The target is an HPr family phosphocarrier protein from a Lachnospiraceae bacterium.

Target sequence: MVQKKMAIDITADLDRRPIAKLVQEASKFESTVYFEYKDKKVNAKSIMGMMTFISIMNRATAANDLIDVIVNGSDEEEAMKSIEAFFA

Starting nanobody, numbered sequentially along the chain: QVQLVESGGGLVQAGGSLRLSCAASGFTSSIKNVAWYRQAPGKEREWVAAISTSSGTPRYADSVKGRFTISRDNAKNTVYLQMNSLKPEDTAVYYCNVLVRIGSLLGSIYWGQGTQVTVSA

Here is the predicted structure of the unmutated complex.
Amino acid sequence: MVQKKMAIDITADLDRRPIAKLVQEASKFESTVYFEYKDKKVNAKSIMGMMTFISIMNRATAANDLIDVIVNGSDEEEAMKSIEAFFA
Amino acid sequence: QVQLVESGGGLVQAGGSLRLSCAASGFTSSIKNVAWYRQAPGKEREWVAAISTSSGTPRYADSVKGRFTISRDNAKNTVYLQMNSLKPEDTAVYYCNVLVRIGSLLGSIYWGQGTQVTVSA
Repeated sequence: MVQKKMAIDITADLDRRPIAKLVQEASKFESTVYFEYKDKKVNAKSIMGMMTFISIMNRATAANDLIDVIVNGSDEEEAMKSIEAFFA
Repeated sequence: QVQLVESGGGLVQAGGSLRLSCAASGFTSSIKNVAWYRQAPGKEREWVAAISTSSGTPRYADSVKGRFTISRDNAKNTVYLQMNSLKPEDTAVYYCNVLVRIGSLLGSIYWGQGTQVTVSA
């Protein structure tokens, strides 16, 4: 399992790159990929889950908080690197 | 590096007002959002309000909506929290913080030292 905290800027990162592309990218990997903020955890492979996660990211931005990315599986290092590159 | 200094706290009677300031210095051009938090004795730190430095859009916790107003003077790198109609439950140490993003993945969170607000009945 690898876990990293990411500084996601909702206006810079997701308004210009559709969340469907993030879901598509996460879905390429065998590993589970979750985004978590406080008590909310969402499967990055679920388009409906990630659509609802936008409001959670807005709260994190307003709070100056990082969002946890949790990846677990045989290809977890490659999956994490791909998620990091998506937000680059 | 970013340094934050809060000021403007004090003792006030219920129904009174205080204006807090959060003065930022250092690499302030990277600040995208300034938030106020508060912590009462024996309680967890609680988010209170925030303002985007780009849009100026304010956000408030439900417990302070209509009573508190956040604003920013970009020329002074200072954010203000105007607190009106103060209640004893507003008693806390008030902190400002920022998240400085270094690239897409790295962020450093900076906190001020805090300023005490005490609201007497």

All structures and binding effects described here are computed predictions, and none has been measured.

Problem: What happens when the binder takes Asn33Leu, Val98Thr and Leu105Arg? Asn33 in CDR1 hydrogen-bonds to target Thr61, Ala62 and Asn64. In CDR3, Val98 grazes target Asn64, and Leu105 rests against target Met6 and Glu84.

Solution: The variant is far inferior by the score, and its placement on the target is uncertain. Leucine cannot make asparagine's side-chain hydrogen bonds, a plausible cost, though any of the swaps could contribute.

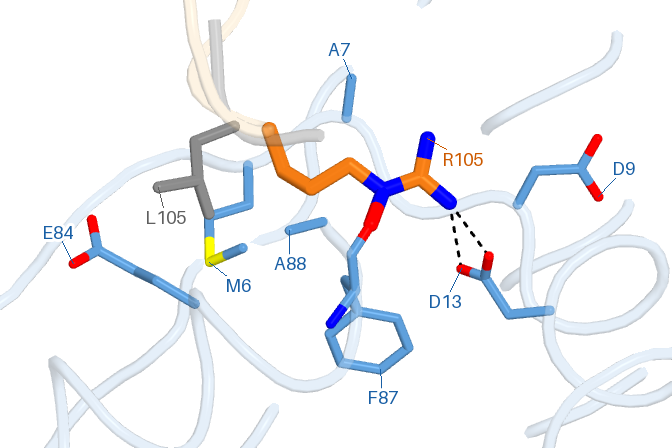
Leu105Arg near target Met6, Glu84 and Phe87, with the old side chain gray, the new one orange and target residues blue. The close-ups each come from a single predicted structure, whose polar contacts are dashed; the discussion ignores those that don't recur across predictions.

Problem: How does the starting design fare with Ser29Asp and Leu105Phe? Ser29 in CDR1 has no lasting target contact, while Leu105 meets target Met6 and Glu84.

Solution: The score is essentially unchanged, and neither swap is kept. Asp29 stays off the interface. Phe105 retains leucine's partners and adds a backbone hydrogen bond with target Ala7, so the larger ring seems to find little extra surface here.

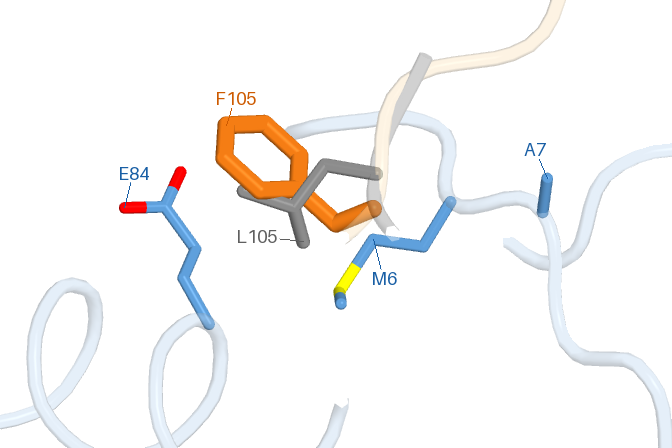
Leu105Phe beside target Met6, Ala7 and Glu84.

Problem: What do Ala50Asp, Ser104Arg and Leu106Ile do together? Ala50 in CDR2 lies against target Ala62. In CDR3, Ser104 hydrogen-bonds to the backbone of target Phe87 and Ala88, and Leu106 brushes target Ala7.

Solution: By the score this is far inferior, with no dependable binding arrangement. Putting a charged aspartate against the target's nonpolar alanine may be costly, but that swap is not isolated.

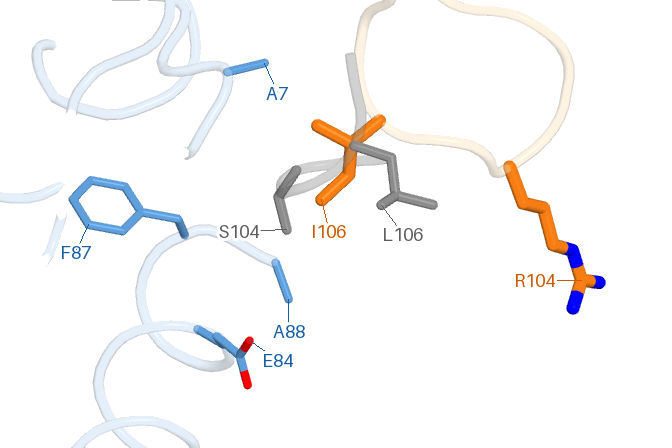
Ser104Arg and Leu106Ile, overlaid on the earlier pose, near target Ala7, Phe87 and Ala88.

Problem: Does Leu105Met alone change anything? The binder's leucine sits against target Met6 and Glu84.

Solution: The variant scores about level with the starting design, which stays. Methionine touches the same residues, and binder Arg101 gains a hydrogen bond to the target's Phe87 backbone. In this pose, leucine and methionine appear interchangeable.

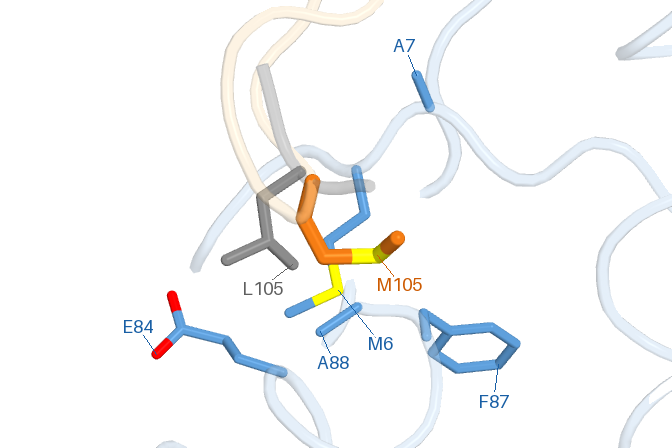
Leu105Met near target Met6, Ala7 and Glu84.

Problem: What follows from Asn97Lys and Ser104Thr in CDR3? Asn97 hydrogen-bonds to target Asn64 through both backbone and side chain, and Ser104 bonds to the backbone of target Phe87 and Ala88.

Solution: The result is far inferior by the score, and the complex cannot be modelled reliably. Threonine keeps serine's hydroxyl, so the likelier culprit is the long, charged lysine replacing a compact partner for target Asn64.

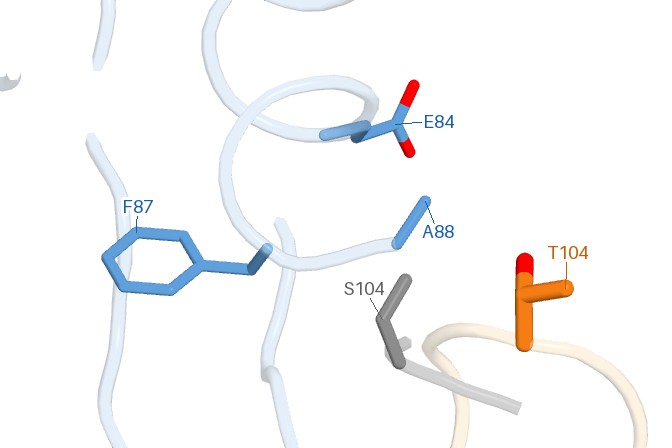
Ser104Thr near target Glu84, Phe87 and Ala88.

Problem: How do Val98Ile, Arg101Lys and Leu105Ile compare with the starting design? Val98 skims target Asn64, and Leu105 meets target Met6 and Glu84. Arg101 forms a salt bridge with target Asp13 and a hydrogen bond to the target's Ala7 backbone.

Solution: They are inferior by the score and leave the pose in doubt. Each swap preserves chemical class, so shape or reach may matter, but no new contacts are available to explain the result.

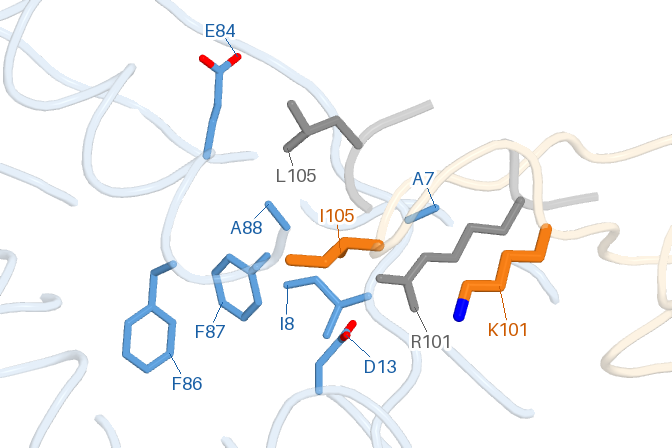
Leu105Ile and Arg101Lys, overlaid on the earlier pose, near target Ala7, Asp13 and Glu84.

Problem: What is the effect of Ser104Met, Leu106Lys and Ile109Val in CDR3? Ser104 bonds to the backbone of target Phe87 and Ala88. Leu106 and Ile109 only brush target Ala7 and Asn64, respectively.

Solution: The score hardly moves, so the starting design remains. Met104 leans on target Ala88 without serine's hydrogen bonds, Lys106 has no steady partner, and Val109 remains peripheral. These side chains seem to contribute little in this pose.

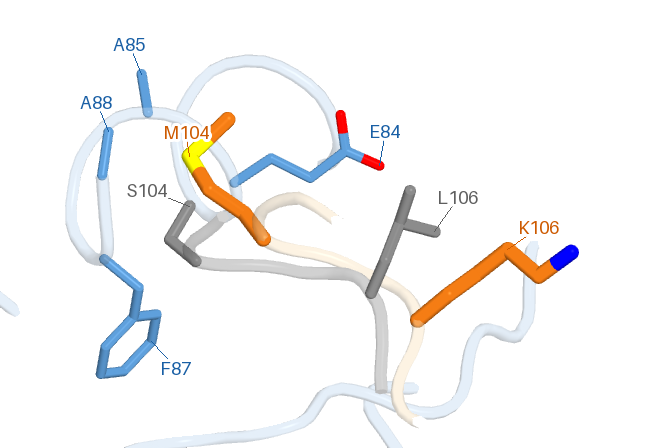
Ser104Met and Leu106Lys near target Phe87 and Ala88.

Problem: How does the binder respond to Thr28Val, Gly107Asn and Ser108Val? Thr28 in CDR1 and Ser108 in CDR3 have no consistent target contact, and Gly107 lightly touches target Ala7 and Leu66.

Solution: This variant is superior by the score and becomes the best design so far, carrying all three swaps forward. The pose shifts. Asn107 pairs backbone to backbone with target Ala7, Val108 grazes that residue, and Val28 stays away. Binder Asn33, Ala35 and Asn97 gain contacts with target Asn64, while framework Trp47 loses target Ala62. Replacing flexible glycine and adding strand-favoring valine may help CDR3 lie along the target's strand, though no swap can be credited alone.

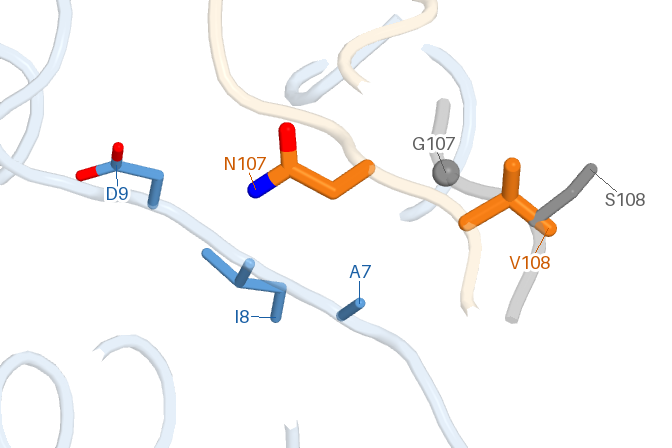
Gly107Asn and Ser108Val beside target Ala7, Ile8 and Asp9, with the old binder overlaid on the new pose.

Problem: What do Asn33Asp and Arg59Asn do to the best design so far? Asn33 hydrogen-bonds to target Asn64 and the backbone of target Ala62, while Arg59 in CDR2 just reaches that alanine.

Solution: The score marks the pair as far inferior, and no trustworthy pose emerges. Aspartate, like leucine earlier, lacks asparagine's side-chain hydrogen-bond donor. That may explain both results, although neither variant changes position 33 alone.

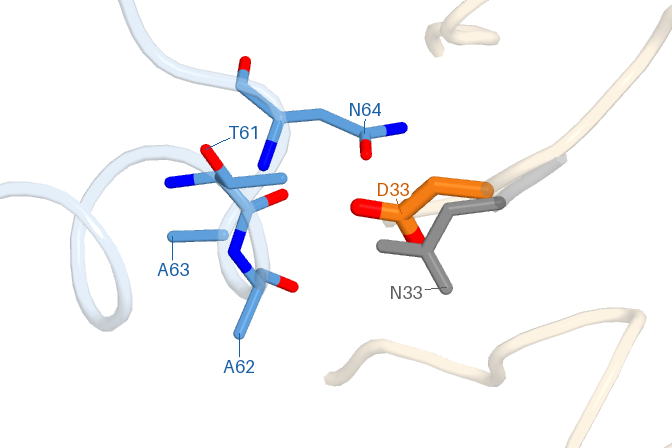
Asn33Asp, overlaid on the earlier pose, near target Thr61, Ala62, Ala63 and Asn64.

Problem: How do Ser104Arg and Leu105Phe fare in the shifted pose? Ser104 now bonds to the target's Ala88 backbone. Leu105 makes backbone hydrogen bonds with target Asp9 and Phe87 and nestles against target Ile10, Ala12 and Phe87.

Solution: The pair is far superior by the score, and both swaps are kept. Arg104 forms a salt bridge with target Asp13, despite lying near the like charge of target Arg16. Phe105 keeps the backbone bonds and reaches target Pro18 and Phe86 as well as Ile10 and Phe87, apparently filling a hydrophobic pocket. Both swaps appeared earlier in variants that brought no gain, so their value probably depends on the pose and the accompanying swaps.

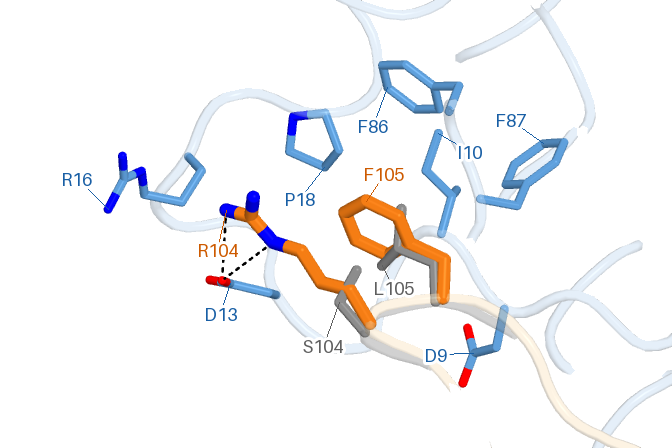
Leu105Phe and Ser104Arg among target Ile10, Asp13, Arg16, Pro18, Phe86 and Phe87.

Problem: What does Arg101Pro do? This CDR3 arginine, once paired with target Asp13, now only grazes target Ala12.

Solution: Proline is superior by the score and joins the best design so far. It has no steady target contact, although binder Leu99 gains one with target Thr61. The contacts explain little; proline may stiffen the loop in a useful shape.

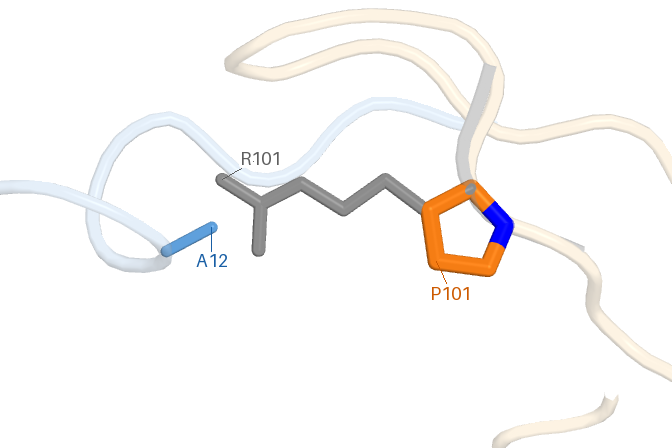
Arg101Pro near target Ala12.

Problem: How does Asn107Leu compare? The binder's asparagine rests on target Ala7 and shares a backbone hydrogen bond with it.

Solution: Leucine proves inferior by the score. It keeps that bond and adds contact with target Ile8 and Asp9, but binder Arg104 loses its hydrogen bond to the target's Asp15 backbone, and binder Leu99 leaves target Asn64. Extra local contact seems to come at the expense of the rest of the loop.

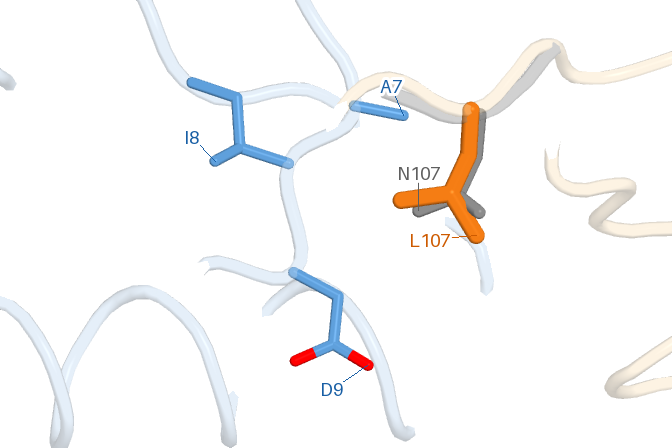
Asn107Leu beside target Ala7, Ile8 and Asp9.

Problem: What comes of Val34Tyr in CDR1? The valine makes only glancing contact with target Asn64.

Solution: The two designs score about the same, and valine stays. Tyrosine is equally marginal, and binder Leu99 loses contact with target Thr61. This side chain probably points away from the interface.

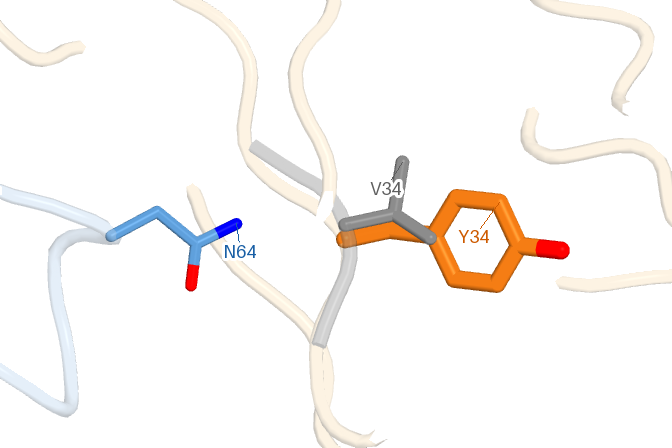
Val34Tyr near target Asn64.

Problem: What happens with Gly103Glu and Phe105Val in CDR3? Gly103 skims target Phe87 and Ala88, while Phe105 occupies the pocket lined by target Ile10, Pro18, Phe86 and Phe87.

Solution: Far inferior by the score, this variant has no settled position on the target. Valine probably leaves much of the pocket empty, and glutamate may strain the loop or repel the target's nearby terminal carboxylate.

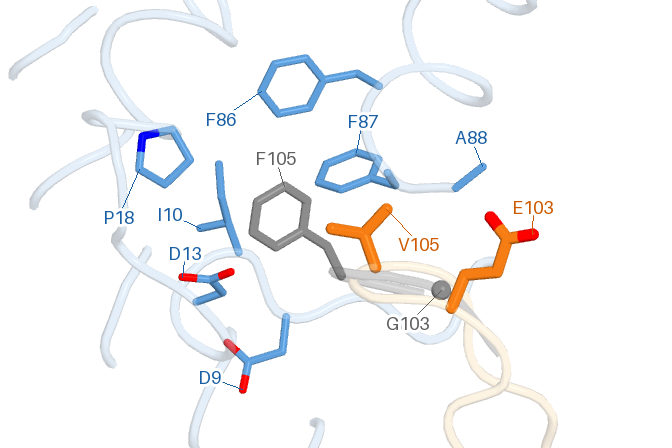
Phe105Val and Gly103Glu, overlaid on the earlier pose, near target Ile10, Pro18, Phe86, Phe87 and Ala88.

Problem: What is the effect of Ile109Arg? In the current pose, the binder's isoleucine fits against target Ala7, Asn64, Asp65 and Leu66.

Solution: Arginine is far inferior by the score, and the predicted pose becomes unreliable. Despite the nearby target aspartate, this patch seems to need a compact nonpolar side chain.

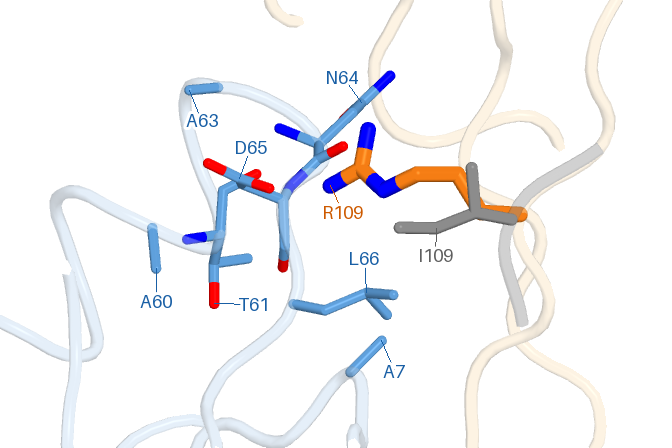
Ile109Arg, overlaid on the earlier pose, near target Ala7, Asn64, Asp65 and Leu66.

Problem: How do Leu106Asn and Ile109Met fare together? Leu106 lies against target Phe87 and Ala88, with a backbone hydrogen bond to the former. Ile109 spans target Ala7, Asn64, Asp65 and Leu66.

Solution: By the score, the combination is far inferior. Asn106 keeps the backbone bond but loses target Ala88, while Met109 touches only target Asp65 and Leu66. Binder Arg104 also loses its bond to target Asp15. Looser nonpolar contact at either swapped position could be responsible.

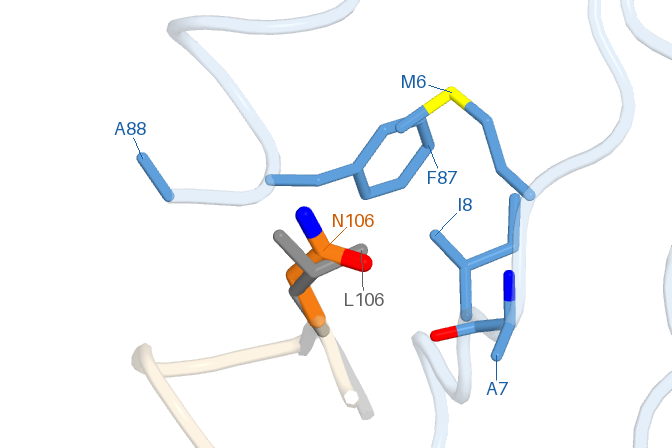
Leu106Asn near target Met6, Phe87 and Ala88.

Problem: What do Asn97Ser and Gly103Leu bring? Asn97 lies against target Asn64 and hydrogen-bonds to its side chain and backbone. Gly103 brushes target Phe87 and Ala88.

Solution: The variant comes out inferior by the score. Ser97 retains only part of the hold on target Asn64, and Leu103 meets target Ala88. Binder Lys32 gains a salt bridge with target Asp9, but Arg104 loses its own with target Asp13, and Leu106 loses its backbone bond to target Phe87. Serine may be too short, or the loop may need glycine's flexibility.

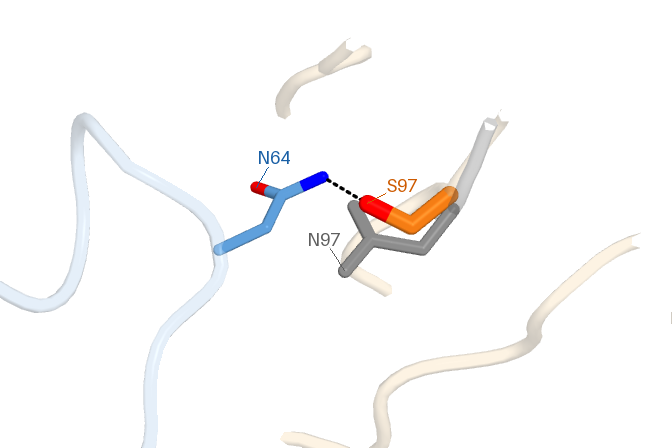
Asn97Ser beside target Asn64.

Problem: What does Asn107Ile do? The binder's asparagine sits against target Ala7, paired with it through the backbone.

Solution: The score places isoleucine as far inferior. It retains the pairing and also touches target Ile8, but binder Phe105 and Leu106 both lose their backbone bonds to target Phe87. As with leucine, a bulky nonpolar side chain here appears to disturb neighboring contacts.

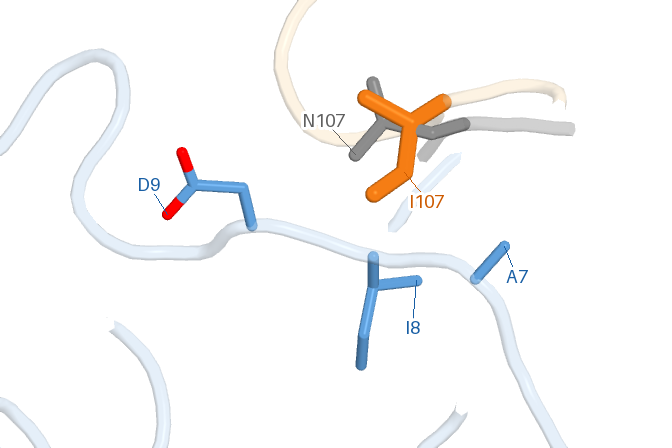
Asn107Ile beside target Ala7, Ile8 and Asp9.

Problem: How does the binder fare with Ile109Glu? The isoleucine covers target Ala7, Asn64, Asp65 and Leu66.

Solution: Glutamate is far inferior by the score and yields no convincing pose. Repulsion from target Asp65 may contribute, but arginine also scores poorly, so the shared cause is probably a charge replacing close nonpolar contact.

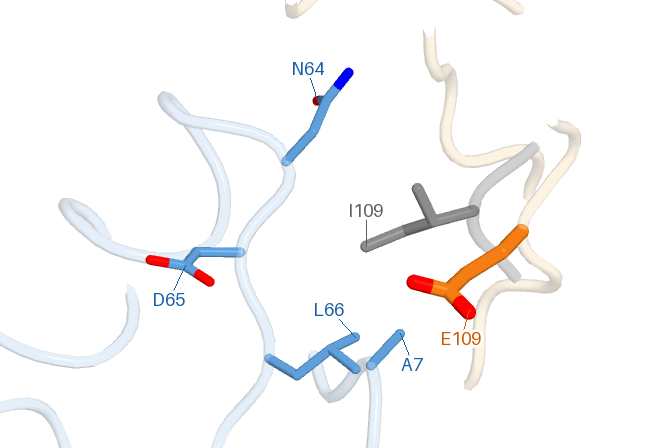
Ile109Glu near target Ala7, Asn64, Asp65 and Leu66.

The overall best design carries Thr28Val, Arg101Pro, Ser104Arg, Leu105Phe, Gly107Asn and Ser108Val. It is far superior to the start by the score, and its interface is predicted with confidence.

Final sequence: QVQLVESGGGLVQAGGSLRLSCAASGFVSSIKNVAWYRQAPGKEREWVAAISTSSGTPRYADSVKGRFTISRDNAKNTVYLQMNSLKPEDTAVYYCNVLVPIGRFLNVIYWGQGTQVTVSA

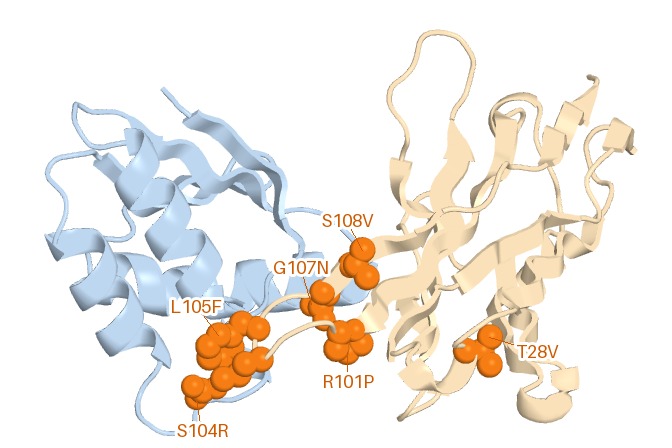
The whole final complex, with the target pale blue, the binder pale orange and side chains that differ from the start as orange spheres.

The predictions favor a binder that holds two regions of this target. Around target Ala62 to Asn64, they favor neutral amides at binder positions 33 and 97 that hydrogen-bond to Asn64, supported by binder Ala35, Tyr37, Trp47, Arg59 and Leu99. Beside them, binder Ile109 supplies a branched nonpolar side chain against target Ala7 and Leu66.

In the second region, they favor CDR3 backbone hydrogen bonds from positions 105 to 107 to target Ala7, Asp9 and Phe87. The preferred side chains are an aromatic ring at 105 for the pocket of target Ile10, Pro18, Phe86 and Phe87, arginine at 104 for target Asp13, leucine at 106 and asparagine at 107. Pro101 and Gly103 probably help shape the loop.

The predictions argue against either charge at binder position 109 and against leucine or isoleucine at 107. Less certainly, since these swaps came in combinations, they discourage shrinking Phe105, making Leu106 polar in the final pose, or replacing Asn33, Asn97 or Gly103.